# Reshaping a minibinder against a GRAM domain-containing protein

A tryptophan on a surface loop marks the site examined here, on a GRAM domain-containing protein from Bacillales. Near it lie a short stretch of strands and a loop rich in greasy side chains. Every structure and binding effect described below was computed, and none was measured.

Target sequence: MKLKRNESIVQENIAANLFRGREGVGGKLTITSERLYFQPHSHNNQTQPLELHLNDITAVEKRNTLFVIPNGMKIKMHNGQEHKFVVWKRAEIIGMIQDTKMKQKMTVIIKTR

Starting minibinder, 77 residues: SEEEEELAELDRLLERQLKYIDPDEARRARALVRRMKEAGLKEQLRELRMTLRGVRDNREPAVIFLRQFIRYMEAAQ

The binder met the target mainly through helices 3 and 4, with helix 1 reaching the target's Arg22. A script chose the swaps, and each candidate was built from the running best and compared with it.

## F65L

Phe65, on binder helix 4, rested against the target's Ile69. After F65L, the binder was predicted to bind more loosely, and the swap was dropped. Leucine only grazed the target's Asn71, and binder Met73 lost touch with target Leu66. An aromatic ring probably filled this space better than a shorter, branched chain.

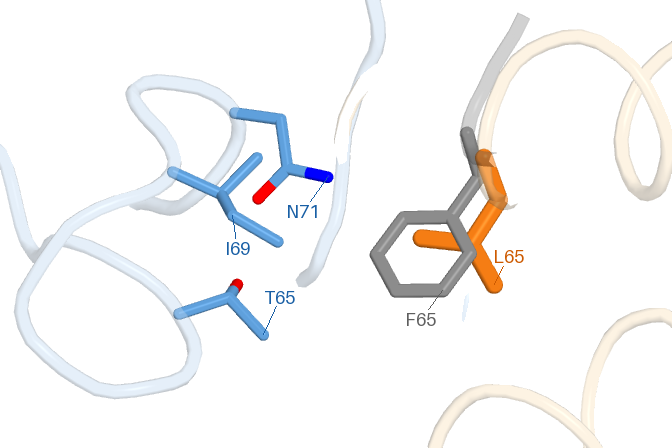
F65L near target Thr65, Ile69 and Asn71, with the old side chain gray, the new one orange and target residues blue. These views use one predicted model apiece and draw its polar contacts as dashes; a bond that most other predictions lack is treated as absent in the text.

## G54T

Gly54, on binder helix 3, lay in light contact with target Asn17, Gly24 and Gly26. The G54T variant was predicted to be a much weaker binder and was discarded. It could not be placed reliably on the target. Glycine lets two backbones approach closely, and threonine probably found no room.

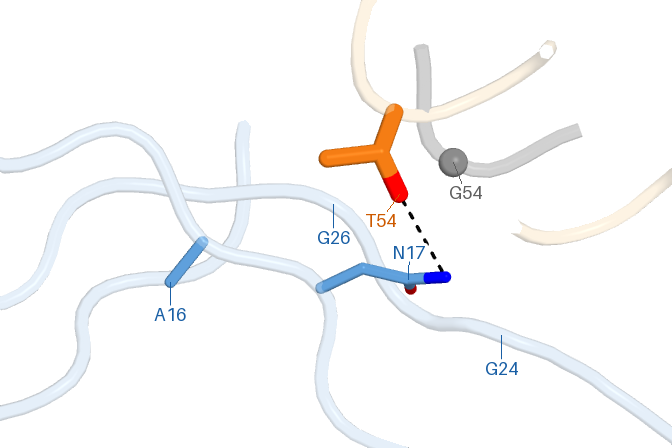
G54T beside target Ala16, Asn17, Gly24 and Gly26.

## M50Y

Met50, on binder helix 3, nestled against target Phe19, Arg22 and Glu23. The computed verdict on M50Y was strongly destabilizing for binding, so methionine stayed. No dependable bound structure emerged. A flexible methionine can follow an uneven surface that a rigid, wider ring may not fit.

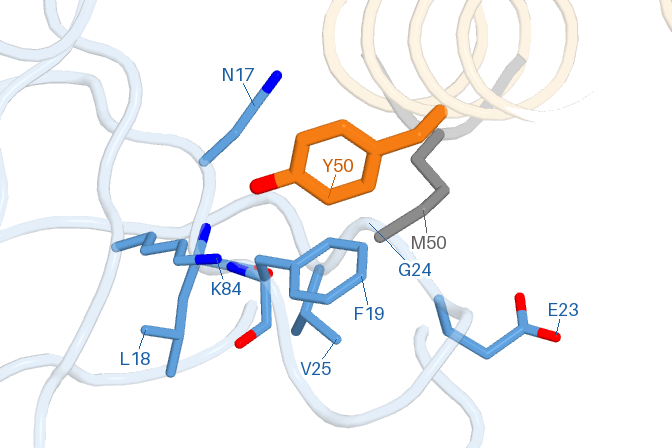
M50Y among target residues including Asn17, Phe19 and Glu23.

## R46W + Q68H

Binder Arg46, on helix 3, had no lasting target contact, while Gln68, on helix 4, touched target Ile69 and hydrogen-bonded to Asn71. R46W + Q68H was predicted to be highly detrimental and was rejected. The binding position became uncertain. Either the bulky tryptophan or the loss of glutamine's contacts could have been responsible.

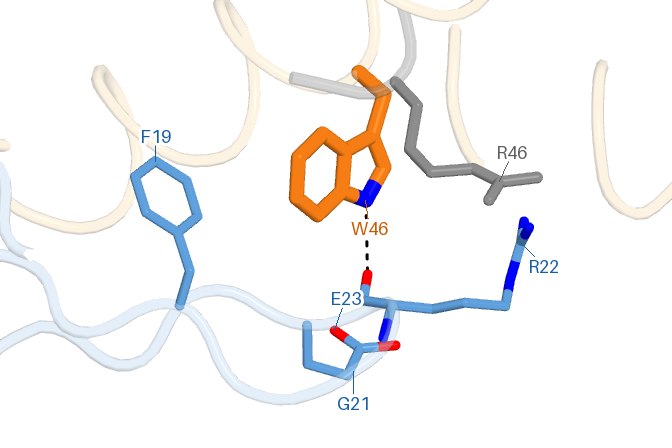
R46W near target Phe19, Gly21, Arg22 and Glu23.

## T51V

Thr51, on binder helix 3, hydrogen-bonded through its backbone to target Asn17. T51V rendered the modelled binder far stickier, and this candidate became the running best. Valine leaned on target Phe19, and binder Phe65 gained contact with target Trp88. Valine resembles threonine in shape but has a methyl in place of the hydroxyl, which suggests that this spot preferred a nonpolar group.

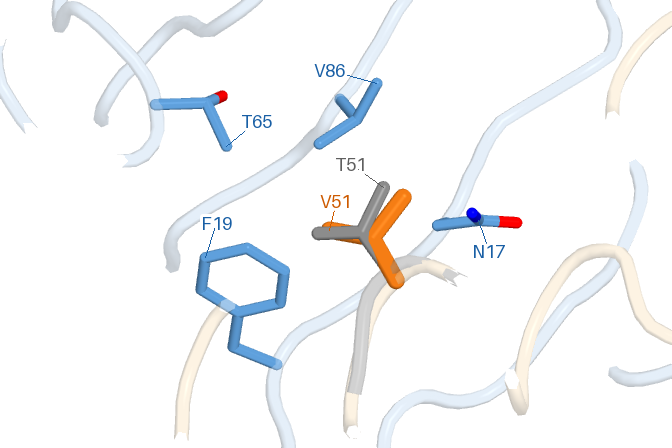
T51V with target Asn17, Phe19, Thr65 and Val86.

## E6S + L48G

Binder Glu6, on helix 1, formed a salt bridge with target Arg22, and Leu48, on helix 3, lay against target Leu66. As a result of E6S + L48G, much predicted affinity was lost, and both swaps were abandoned. The complex had no trustworthy arrangement. The pair removed a charge partner and a hydrophobic contact, and glycine may also have loosened the helix.

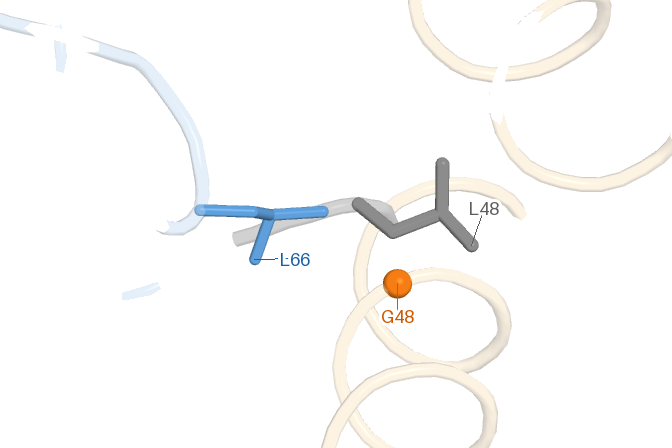
L48G next to target Leu66.

## R56A + Y72L

Arg56, in the binder loop after helix 3, hydrogen-bonded to the backbone of target His43. Tyr72, on helix 4, covered target Val68, Ile69 and Pro70. After R56A + Y72L, the binder was expected to bind far more loosely, so neither was kept. No convincing docked form remained. Losing the loop's hydrogen bond, the broad ring or both could explain this.

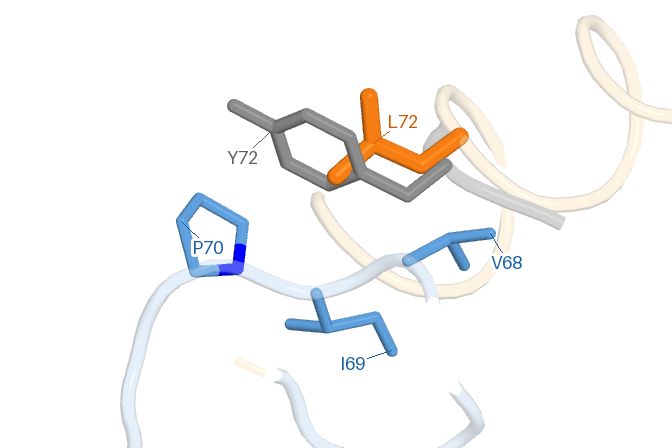
Y72L facing target Val68, Ile69 and Pro70.

## D57G

Binder Asp57, in the same loop, touched target His43 and hydrogen-bonded to it. The D57G variant was predicted to be the stronger binder and became the running best. Glycine made no persistent target contact, so the contacts did not explain the gain. Its backbone freedom may have eased the turn between helices.

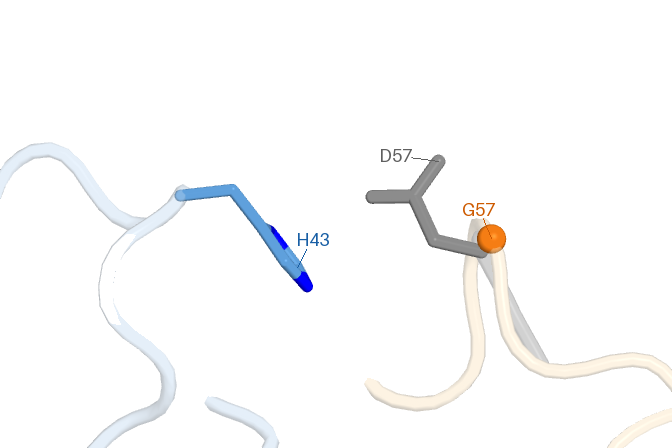
D57G near target His43.

## V51H + R53N

On binder helix 3, Val51 touched target Phe19 and made a backbone hydrogen bond to Asn17, while Arg53 brushed target Glu23, Gly24 and Asn45. The computed verdict on V51H + R53N was strongly destabilizing, and the pair was set aside. His51 bonded to target Asn17 and reached Val86 but left Phe19, while Asn53 bonded to the target's Gly24 backbone. Binder Gln44, Phe65 and Met73 all lost packing contacts. The large, polar histidine may have displaced the helices, although its effect was not isolated.

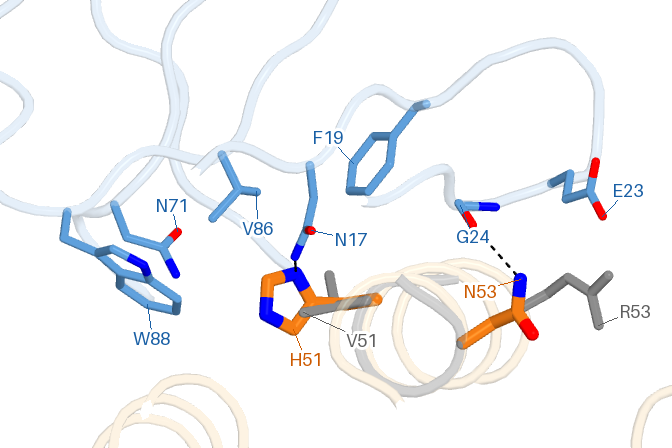
V51H + R53N among target residues including Asn17, Phe19, Gly24 and Val86.

## E2K

Glu2, on binder helix 1, lay against target Arg22 and formed a salt bridge with it. E2K was predicted to be inconsequential, and the running best stood. Lysine scarcely reached the arginine. This salt bridge seemed dispensable, perhaps because binder Glu6 supplied another.

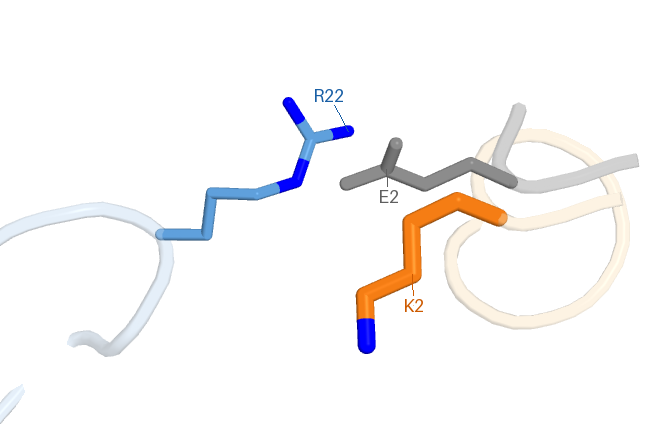
E2K beside target Arg22.

## F65V + F69A

On binder helix 4, Phe65 contacted target Ile69 and Trp88, and Phe69 contacted target Leu66 and Ile69. F65V + F69A rendered the modelled binder far less sticky and was not retained. The binder no longer settled into a credible position. Removing both rings probably hollowed out the hydrophobic face, though neither swap was tried alone.

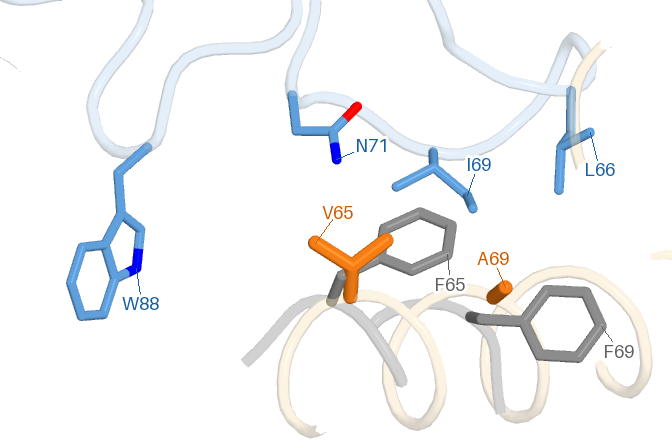
F65V + F69A with target Leu66, Ile69, Asn71 and Trp88.

## R53Q + P61F

Binder Arg53 only skimmed target Glu23, Gly24 and Asn45, while Pro61, on helix 4, touched target Trp88. As a result of R53Q + P61F, predicted affinity was gained, and both swaps entered the running best. Gln53 lay along target Glu23 and hydrogen-bonded to the Gly24 backbone. Phe61 kept the contact with target Trp88. A well-placed amide or a larger aromatic surface may have helped, but their shares could not be separated.

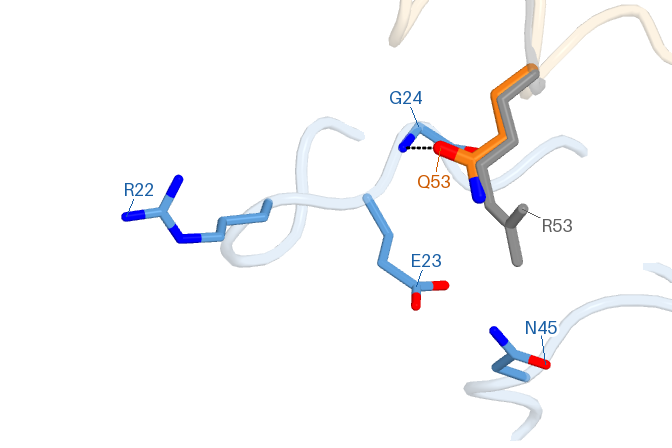
R53Q near target Arg22, Glu23, Gly24 and Asn45.

## V51A + V55S

On binder helix 3, Val51 rested on target Phe19, and Val55 hardly touched target Asn17. After V51A + V55S, the binder was predicted to bind more tightly, and this became the running best. Ala51 gave up the Phe19 contact, and Ser55 remained marginal. However, the backbones of binder Met50 and Ala51 bonded to target Asn17, while binder Gln53 gained packing against target Gly24, and Phe61 against Ala16. Smaller side chains may have let the helix sit closer.

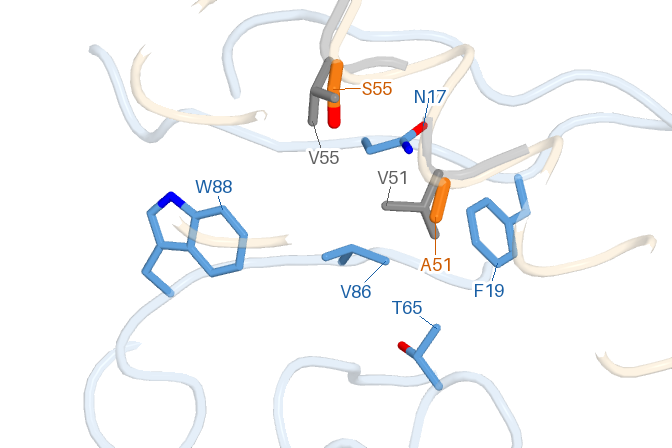
V51A + V55S with target Asn17, Phe19, Val86 and Trp88.

## A51V + Q53E

Binder Ala51 made its backbone bond to target Asn17, and Gln53 lay on target Glu23 and Gly24, bonding to the latter's backbone. The A51V + Q53E variant was predicted to be neither stronger nor weaker and was not adopted. Valine regained target Phe19, and Glu53 kept the hydrogen bond but not the packing. Binder Met50 lost its bond to target Asn17. Gains and losses may have cancelled.

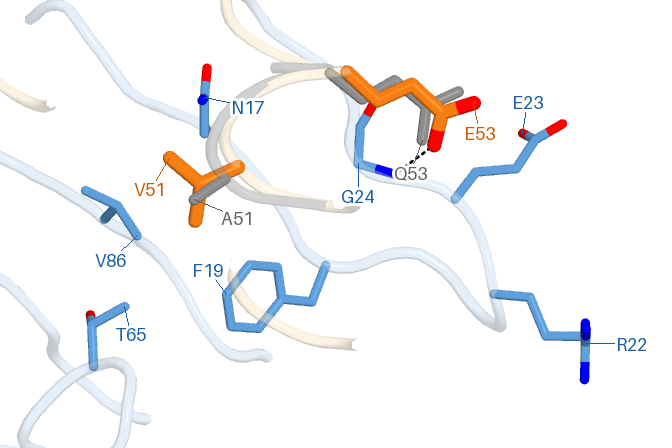
A51V + Q53E among target residues including Asn17, Phe19, Glu23 and Gly24.

## E47R + Y72K

Binder Glu47, on helix 3, formed a salt bridge with target Arg63, bonded to the Leu66 backbone and touched Phe19 and Leu66. Binder Tyr72 covered target Val68 through Pro70. The computed verdict on E47R + Y72K was strongly destabilizing, and both were rejected. Arg47 brought positive charge close to target Arg63 and Lys84, and binder Gln44 lost its bond to the target's Leu66 backbone. Lys72 still lay along the greasy loop. Repulsion was a plausible cause, though the lost ring may also have mattered.

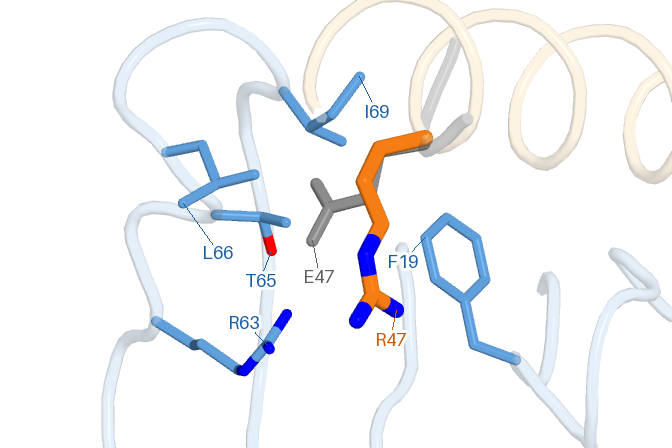
E47R near target Phe19, Arg63, Thr65, Leu66 and Ile69.

## F65Y

Binder Phe65 sat against target Ile69. F65Y was predicted to make little difference, so phenylalanine stayed. Tyrosine hydrogen-bonded to target Thr65 and touched Asn71, Val86 and Trp88, but binder Gln68 and Met73 lost packing against the greasy loop. Given the earlier leucine result, the ring seemed to matter more than the hydroxyl.

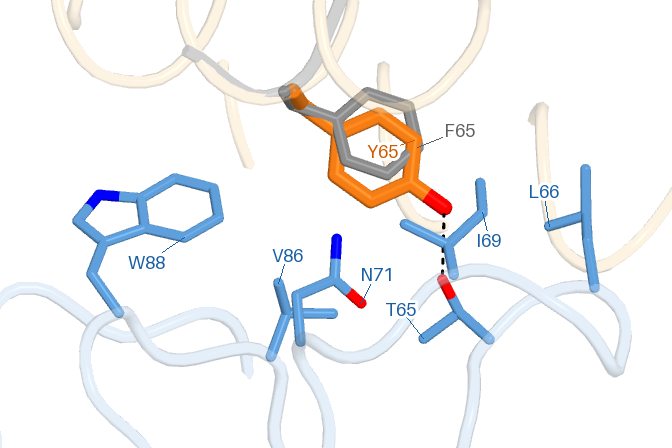
F65Y among target residues including Thr65, Ile69, Asn71 and Trp88.

## The resulting design

The best design overall came from V51A + V55S and differed from the start by T51A + R53Q + V55S + D57G + P61F. It was predicted to bind far better than the starting binder, with a confidently modelled interface.

Final sequence: SEEEEELAELDRLLERQLKYIDPDEARRARALVRRMKEAGLKEQLRELRMALQGSRGNREFAVIFLRQFIRYMEAAQ

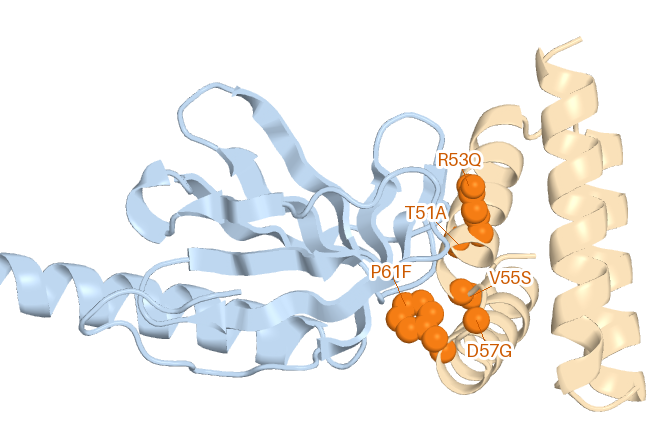
The whole final complex, with the target pale blue, the binder pale orange and side chains that differ from the start as orange spheres.

## What this target wants from a binder

Along helix 3, the predictions favored a close fit to target Asn17, Phe19 and Gly24: flexible methionine at binder position 50, small nonpolar alanine or valine at 51, and glycine at 54. Glutamine at 53 and serine at 55 belonged to favorable pairs, and glycine at 57 helped alone.

On helix 4, they favored an aromatic face, with Phe61 against target Trp88 and Phe65, Phe69 and Tyr72 over the loop from target Leu66 to Pro70. The evidence for positions 61, 69 and 72 came from paired swaps, as did that for keeping acidic Glu47 opposite target Arg63. The salt bridge from binder Glu2 appeared optional.

The predictions argued against bulk at binder positions 50 and 54 and against stripping rings from helix 4. Less directly, they disfavored histidine at 51 and positive charge at 47.